# Editing a minibinder against 7,8-dihydroneopterin aldolase

The target was bacterial 7,8-dihydroneopterin aldolase.

Target sequence: MGKKLSYTIRLNNVVVYGFHGVHPEEKTLGQRFEIDLEYRLKNPADPWKDEEHSTISYVNAHSIISRVCSEKSFNLIETLGNRIIEEMRESYLVDFIVVRIRKPSVPIQGILDYVEVEVVWQAESE

Starting minibinder: GSKTRIPASIVAREYTNKKGKTRTYQEVDEAESEKPMYALQFILNQLNQIAKTKDVDIDLSEVFSLDEDGNIIFDKDAFFAVRRRYQ

Backbone model:
């Protein structure tokens, strides 16, 4: 009987202001970043038990995003994404983590909604 | 201070949003500017993003003024105030 339940958790469009970027004005003026985080816990809380100590991982995940984004300035948003993944993996055993980081204010002329970098970590198959 | 002289010009461009309204966005006018102005375009795109996201027009005179020679003066403190208003 293969009744193994799994579910994916998504934090969508976490807005933070940060000073990430390689250019001096990015480091001094800062800009808006929009971040998605998606992950699957290897050992998720059993949804049938509905227990109060089902750790609210997405509250902590939001805190990780906020803290990592505010603690220092990264040159590459890929590095920012990797750092978020590292912090998540220190707290949780996961099947995968996806971080998407959007820069809606890149200095490109014309109309563009944003540039987005996606960083993915996936556990090896066993 | 908070003010920086920028030897560049700005031009407004029009577009139609998804609701069918005519809106503007602001670009560095490279034909009338003394040099490529990445920093100015970065500032303008932050204001453009606010205008688009909040469906408003941003009054550039809140952030920029002109000196006696017609050069743009950027007011960093005013820029932060505008950005904070819409955060």
């Amino acid at each position: 009987m293969g009744k193994k339940l799994s579910y994916t958790i998504r934090l969508n469009n976490v807005v933070v202001y940060g000073f990430h970027g390689v250019h001096p004005e990015e480091k001094t003026l800062g800009q808006r970043f929009e971040i998605d985080l998606e992950y699957r816990l290897k050992n998720p809380a059993d949804p049938w038990k509905d227990e109060e100590h089902s750790t609210i991982s997405y509250v902590n995940a939001h805190s990780i995003i906020s803290r990592v984004c505010s603690e220092k300035s990264f040159n590459l948003i890929e590095t920012l994404g990797n750092r978020i993944i590292e912090e998540m993996r220190e707290s949780y055993l996961v099947d995968f983590i996806v971080v998407r980081i959007r820069k809606p204010s890149v200095p490109i002329q014309g109309i563009l909604d944003y540039v987005e970098v996606e960083v993915v970590w996936q556990a090896e198959s066993e | 201070g908070s003010k920086t002289r920028i030897p560049a010009s700005i031009v407004a461009r029009e577009y139609t949003n998804k609701k069918g309204k005519t809106r503007t966005y602001q670009e560095v006018d490279e034909a009338e500017s003394e040099k490529p102005m990445y920093a100015l375009q970065f500032i303008l795109n932050q204001l453009n993003q606010i205008a688009k996201t909040k469906d408003v027009d941003i009054d550039l005179s809140e952030v920029f003024s002109l000196d006696e020679d017609g050069n743009i003066i950027f007011d960093k403190d005013a820029f932060f105030a505008v950005r904070r208003r819409y955060q």

All structures and outcomes here come from a computational model, so they are plausible predictions that no measurement has checked.

## Trial 1: Y25R+F42S+Q49R

With Y25R+F42S+Q49R, predicted affinity fell far below that of the starting design, and the model could not place the binder reliably. On the binder's first helix, F42 had rested against target E25, E26, L29, Q31 and P107, and Q49 against P104. Y25, on the third strand, had covered target G110 and I111. Losing both rings probably removed much buried surface, although the edits cannot be separated.

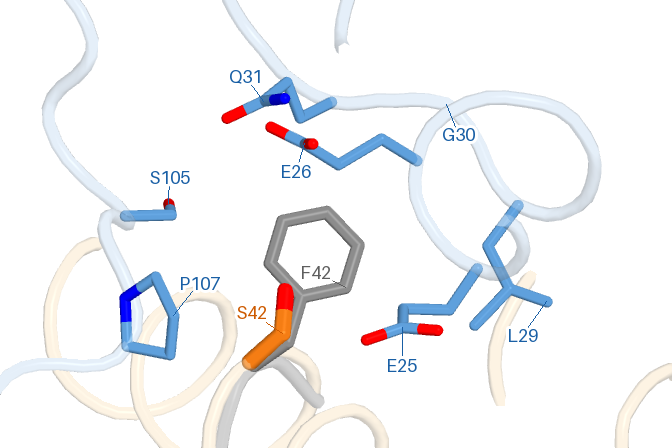
F42S laid onto the earlier design's pose near target E25, L29, Q31 and P107, with the old side chain gray, the new one orange and target residues blue. Each close-up shows one of several predicted models, with close polar atoms joined by dashes; the discussion ignores those that don't recur across predictions.

## Trial 2: E27I+K76R

E27I+K76R was strongly disfavored by the calculation and left the binding mode uncertain. Binder E27, on the third strand, had lain along target Q109 and hydrogen-bonded to the G110 backbone, a bond no isoleucine side chain can make. K76, on the second helix, had touched target L29, where arginine may also have fitted less well.

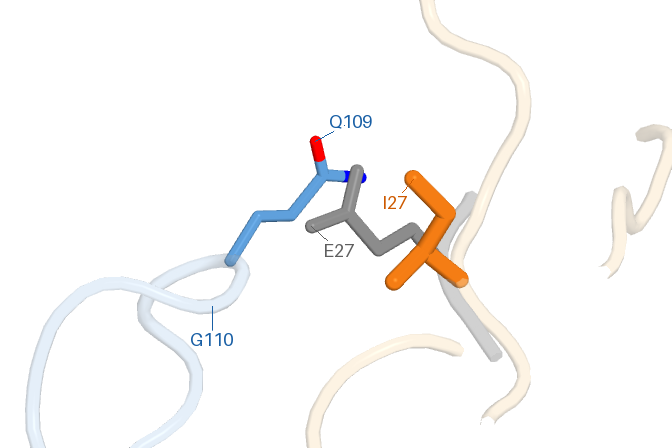
E27I beside target Q109 and G110.

## Trial 3: E27T+F42V+R83V+Q87F

The E27T+F42V+R83V+Q87F variant was predicted to bind much more weakly, with no trustworthy placement. It shortened binder E27 and F42 and removed R83, which had reached from the second helix to hydrogen-bond with the backbone of target L29 and G30. R83 and the terminal Q87 had also met target Y17. The shorter side chains presumably could not span these distances.

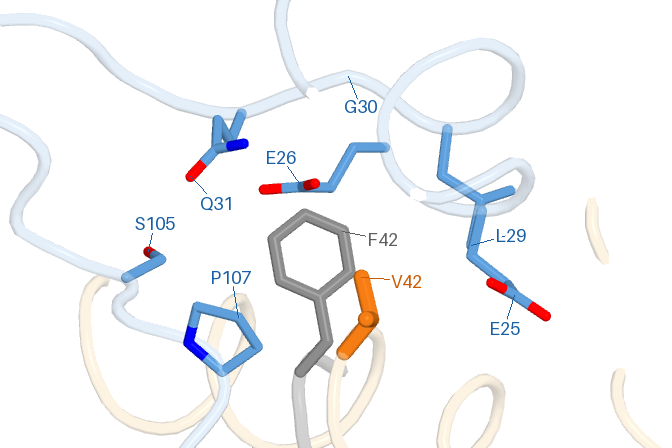
F42V among target E25, E26, L29, Q31 and P107.

## Trial 4: M37F+Y38F+Q46N+K52R

M37F+Y38F+Q46N+K52R, all on the first helix, raised predicted affinity and became the best design so far. Binder F37 settled against target Q109, where methionine had made no lasting contact. R52 kept the lysine's salt bridge to target D113 and added hydrogen bonds to the backbone of P104 and D113, as a guanidinium group's several donors allow. Binder Q49 also reached target R32.

There were losses too. Binder F38 stayed against target P107 but gave up the tyrosine's hydrogen bond to H23, and the shorter N46 lost the glutamine's bond to the target G30 backbone. The gains apparently outweighed these, though no single edit can take the credit.

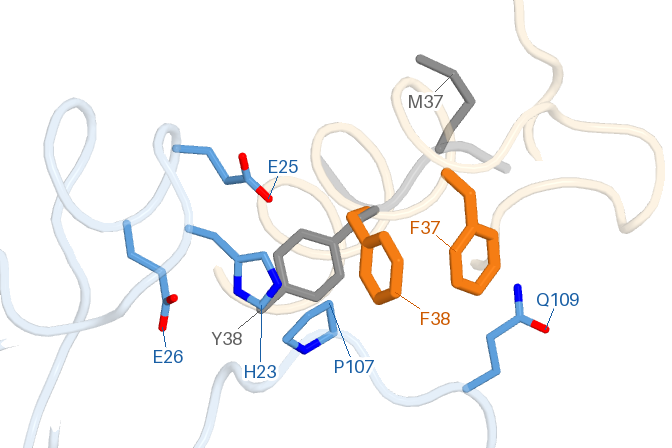
Y38F and M37F with target H23, E25, P107 and Q109.

## Trial 5: A39F+I43V+F80K+R83Q

A39F+I43V+F80K+R83Q was inferior by the score to the best design so far. Binder F39 met target E25, just as alanine had. However, V43 only grazed target L29, K80 no longer covered it, and Q83 lost the arginine's backbone hydrogen bonds to L29 and G30. Uncovering this hydrophobic leucine and releasing its backbone probably accounted for the decline.

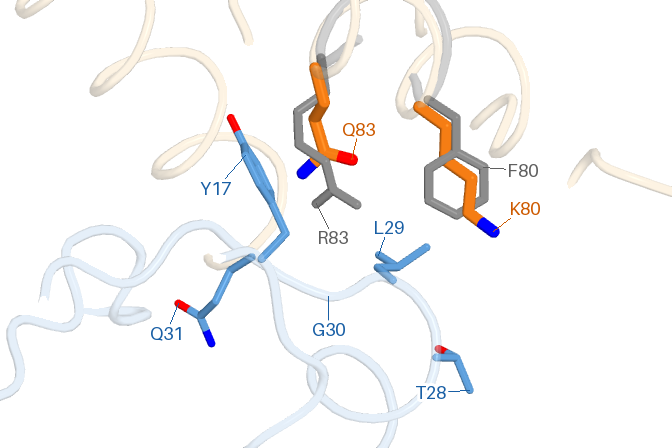
R83Q and F80K near target Y17, T28, L29 and G30.

## Trial 6: T4E+S9T+K35E

For T4E+S9T+K35E, predicted affinity rose, and the edits were carried forward into the best design so far. These binder positions, on the first two strands and the first helix, made no persistent contact with the target before or after. Binder R52 exchanged its backbone partners, target P104 and D113, for L112, and Q49 left target R32. These shifts do not explain the gain.

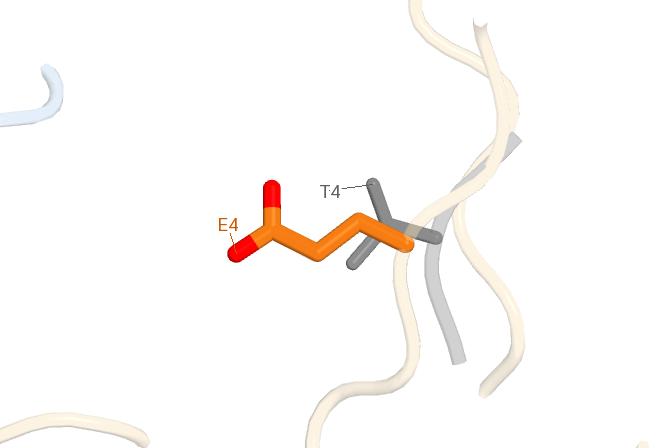
T4E, with no target residue close enough to draw.

## Trial 7: Y15F+F79Q+F80W

Y15F+F79Q+F80W lowered predicted affinity sharply. On the binder's second strand, F15 kept the tyrosine's contact with target I111. On the second helix, both phenylalanines had touched target L29, but Q79 only brushed it and W80 lost steady contact altogether. Binder R52 also lost its salt bridge, and Q41 its hydrogen bond to target Q109. New hydrogen bonds from binder N46 to target G30 and S105 evidently did not compensate.

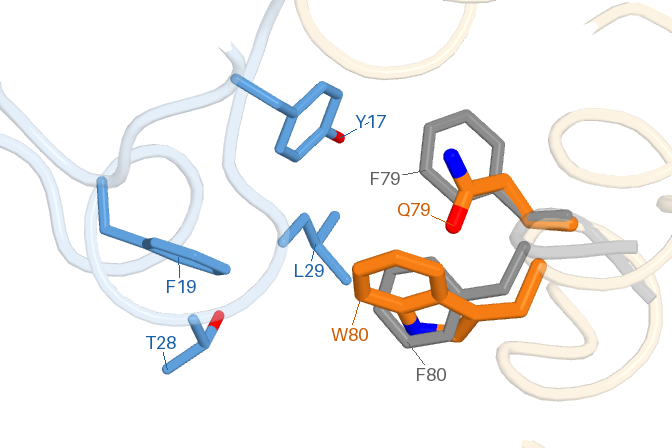
F80W and F79Q near target Y17, F19, T28 and L29.

## Trial 8: F42S+Q49A+F80S+R83S

The calculation heavily disfavored F42S+Q49A+F80S+R83S and found no dependable arrangement for the complex. Binder F42, F80 and R83 had all engaged target L29, while Q49 had touched P104. Serine and alanine were probably too small to fill the space left across both helices.

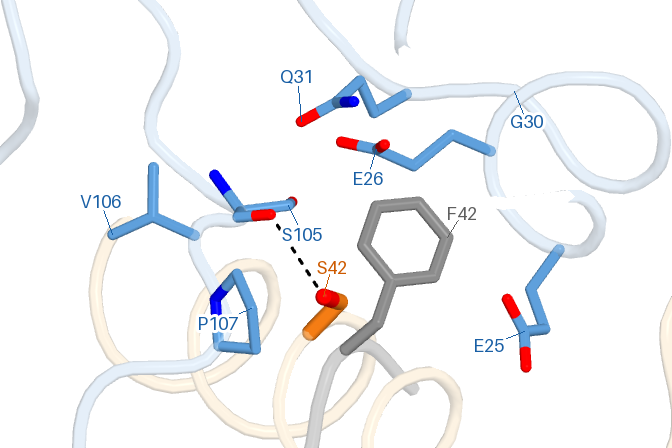
F42S near target E25, E26, Q31 and P107.

## Trial 9: V11K+I58V

V11K+I58V left predicted affinity essentially unchanged and was not kept. Neither binder position, on the second strand and in a loop respectively, engaged the target with either side chain, consistent with the neutral result.

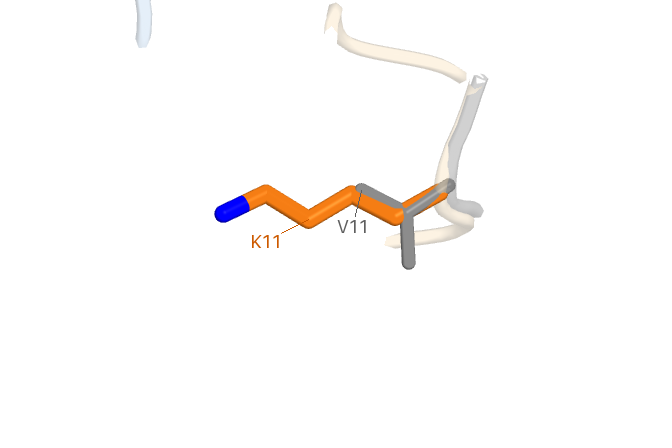
V11K, with no target residue within drawing range.

## Trial 10: P7K+Q26Y

P7K+Q26Y was superior by the score and became the best design so far. Neither the binder's loop position 7 nor its strand position 26 held a contact with the target, before or after. Binder R52 returned from the target L112 backbone to that of P104 and D113, and Q49 regained R32, while Y25 lost G110. Position 26 lies between the contacting Y25 and E27, so an indirect effect is possible, but the contacts give no clear cause.

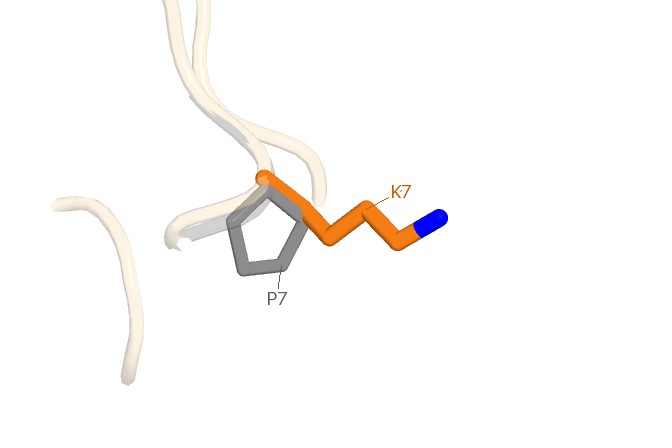
P7K, with no target residue near enough to show.

## Trial 11: Q41H+F80N

With Q41H+F80N, the binder was predicted to bind far more weakly, and its position became uncertain. Binder Q41, on the first helix, had lain against target P107 and Q109 and hydrogen-bonded to the latter. A rigid histidine ring may not reproduce that geometry, and a small, polar asparagine at binder position 80 would offer target L29 little cover.

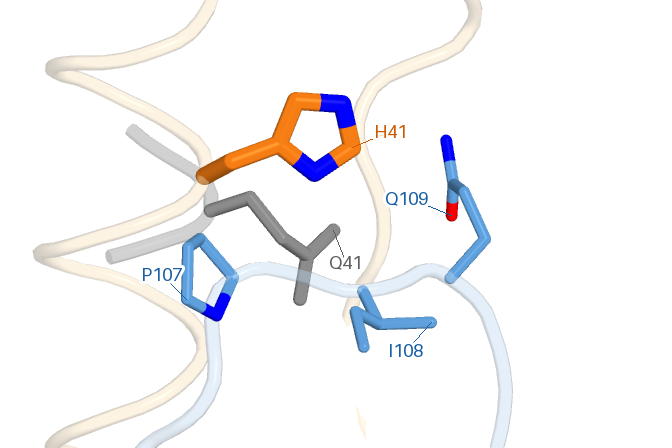
Q41H beside target P107, I108 and Q109.

## Trial 12: F37S+F42Y+N46Y

F37S+F42Y+N46Y brought a large fall in predicted affinity, with no convincing model of the complex. Serine removed the binder ring that had met target Q109. The tyrosines added a hydroxyl to the closely surrounded F42 and bulk at N46, which had only skimmed target G30, Q31, R32 and S105. Crowding between these neighboring helical turns is one possible reason.

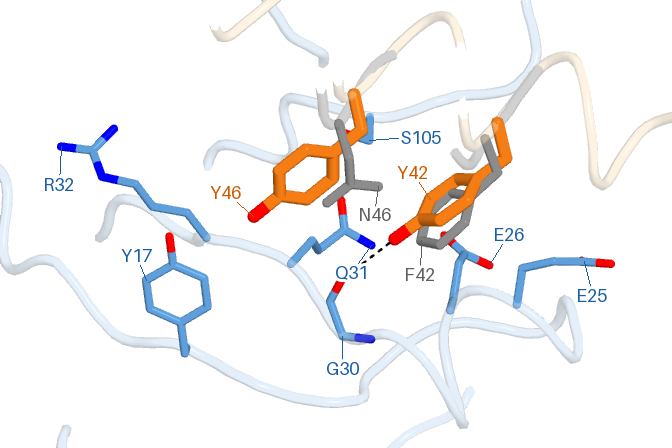
F42Y and N46Y near target E25, E26, G30, Q31, R32 and S105.

## Trial 13: E27T+F42L+K76V

E27T+F42L+K76V proved markedly inferior by the score. Binder T27 lost the hydrogen bond to target G110, and V76 scarcely reached L29. L42 kept target E25 and E26 and met P107, but lost L29 and Q31, suggesting that hydrophobicity alone could not replace the ring. Binder F38 also slipped off target E25 and E26, and binder E35 came near the like-charged target E25.

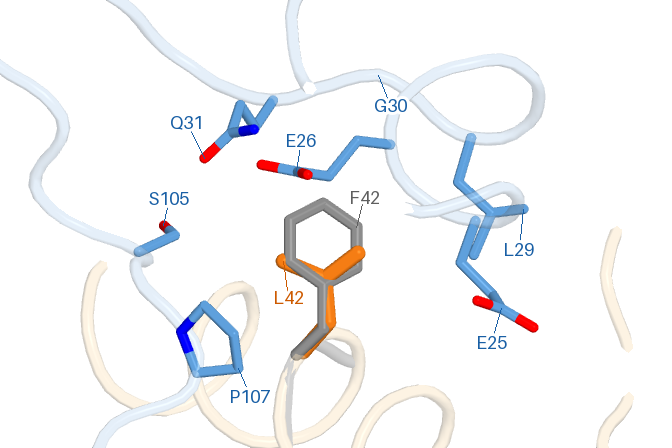
F42L among target E25, E26, L29, Q31 and P107.

## Trial 14: V28S+F42R

For V28S+F42R, predicted affinity dropped steeply. Binder S28 preserved the hydrogen bond to target Q109, which uses the binder's backbone. R42 formed a salt bridge with target E25 and hydrogen bonds with H23 and S105, but abandoned E26, L29 and Q31. Meanwhile, binder F38 lost target H23, E25 and E26. The new polar bonds seemingly could not repay the lost aromatic packing.

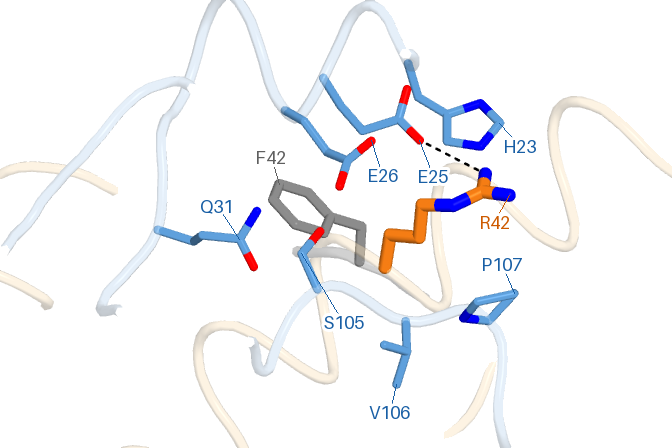
F42R with target H23, E25, S105, V106 and P107.

## Trial 15: F37V+I43V+R52Q

F37V+I43V+R52Q was strongly disfavored by the calculation. Binder V37 fell short of target Q109, V43 hardly met L29, and the neutral Q52 lost both the D113 salt bridge and the backbone hydrogen bonds. The result fitted the idea that the rings and long side chains of the first helix need their reach, without showing which loss mattered most.

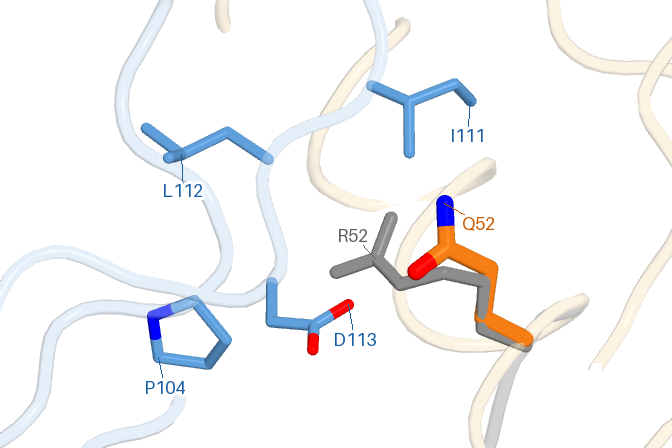
R52Q near target P104, I111, L112 and D113.

## Trial 16: F42I+N45V

The F42I+N45V variant was predicted to bind more weakly. Binder I42 kept target E25 and E26 but traded L29 and Q31 for H23 and P107, while F38 lost several contacts. One turn along the helix, N45 had hydrogen-bonded to the backbone of target V106 and I108. Valine lay against the same loop but could not make those bonds, which probably contributed.

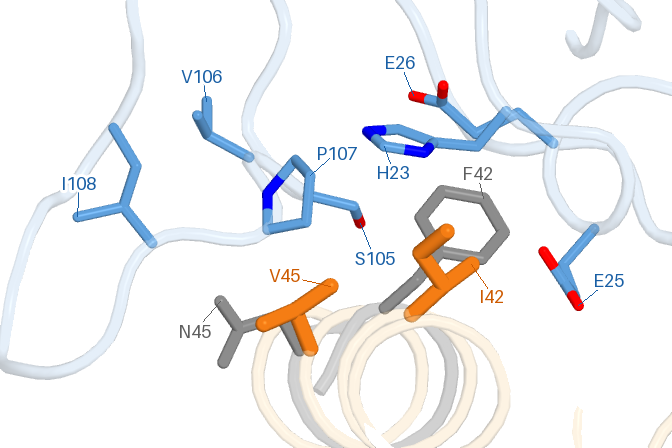
F42I and N45V with target H23, E25, E26 and the S105 to I108 loop.

## Trial 17: F37L+N46R

After F37L+N46R, predicted affinity was far lower and the binder could not be positioned with confidence. Leucine replaced the binder's flat ring against target Q109. Arginine put a long, positive side chain at binder position 46, near target R32, so crowding or repulsion may have played a part.

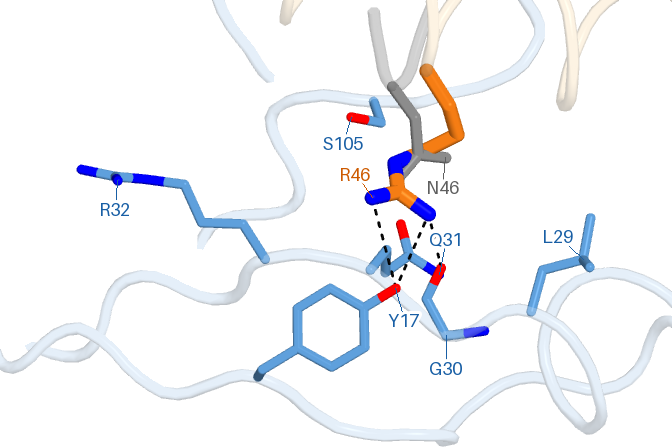
N46R near target Y17, G30, Q31, R32 and S105.

## Trial 18: N46I+Q49M+F74L+F80Y

N46I+Q49M+F74L+F80Y was much inferior by the score. Binder I46 remained marginal to the interface, and M49 kept target P104 but lost R32. On the binder's fifth strand, L74 lost the phenylalanine's contact with target L29, although Y80 still touched that leucine. Binder R83 left target Y17, and R52 switched its backbone bonding to target L112. Several small losses may have added up.

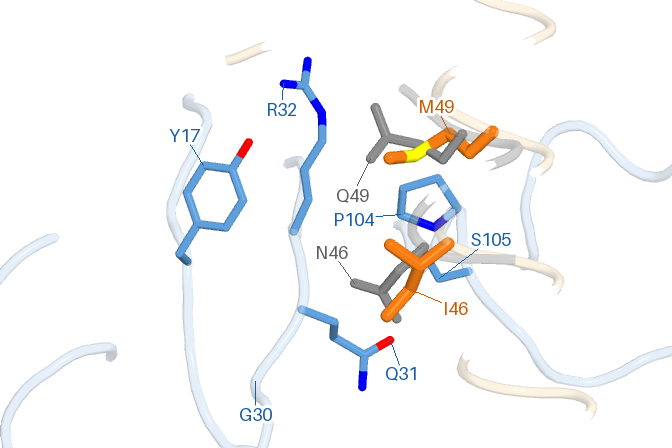
Q49M and N46I near target G30, Q31, R32, P104 and S105.

## The final design

The best design overall came from trial 10 and carried T4E+P7K+S9T+Q26Y+K35E+M37F+Y38F+Q46N+K52R. It was predicted to bind far more tightly than the starting design, with a confidently modelled interface.

Final sequence: GSKERIKATIVAREYTNKKGKTRTYYEVDEAESEEPFFALQFILNNLNQIARTKDVDIDLSEVFSLDEDGNIIFDKDAFFAVRRRYQ

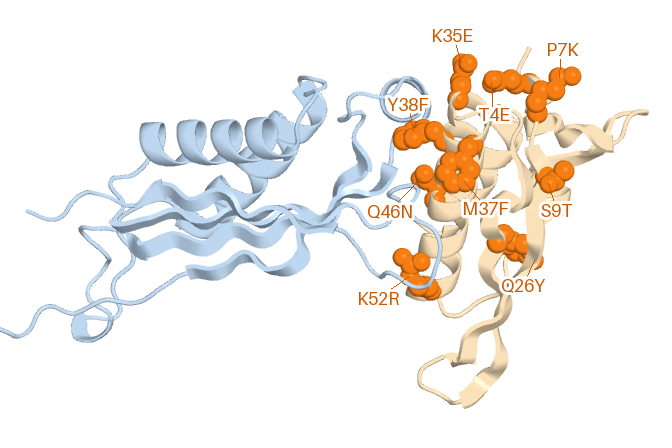
The whole final complex, with the target pale blue, the binder pale orange and side chains that differ from the start as orange spheres.

## What this target wants from a binder

The predictions favored hydrophobic cover for target L29, supplied by binder F42, I43, F74 and F80 together with K76. Binder R83 added hydrogen bonds to the backbone there and, with Q87, met target Y17. Phenylalanines at binder positions 37 and 38 suited target Q109 and the patch around H23, E25, E26 and P107.

Along the target loop from P104 to D113, the favored design placed polar side chains within bonding reach: binder E27 to the G110 backbone, Q41 to Q109, N45 to the V106 and I108 backbone, and R52 to D113 and nearby backbone. The backbone of binder V28 also bonded to target Q109, while Y15 and Y25 covered I111 and Q49 touched P104 and R32.

The predictions argued against replacing binder F42 or F80, even with other aromatics, against shortening E27, F37, I43, R52 or R83, and against enlarging N46. Every such variant fared worse, but each carried other edits, so these are patterns and not isolated effects. Some gains also came from positions outside the interface, for reasons the modelled contacts did not reveal.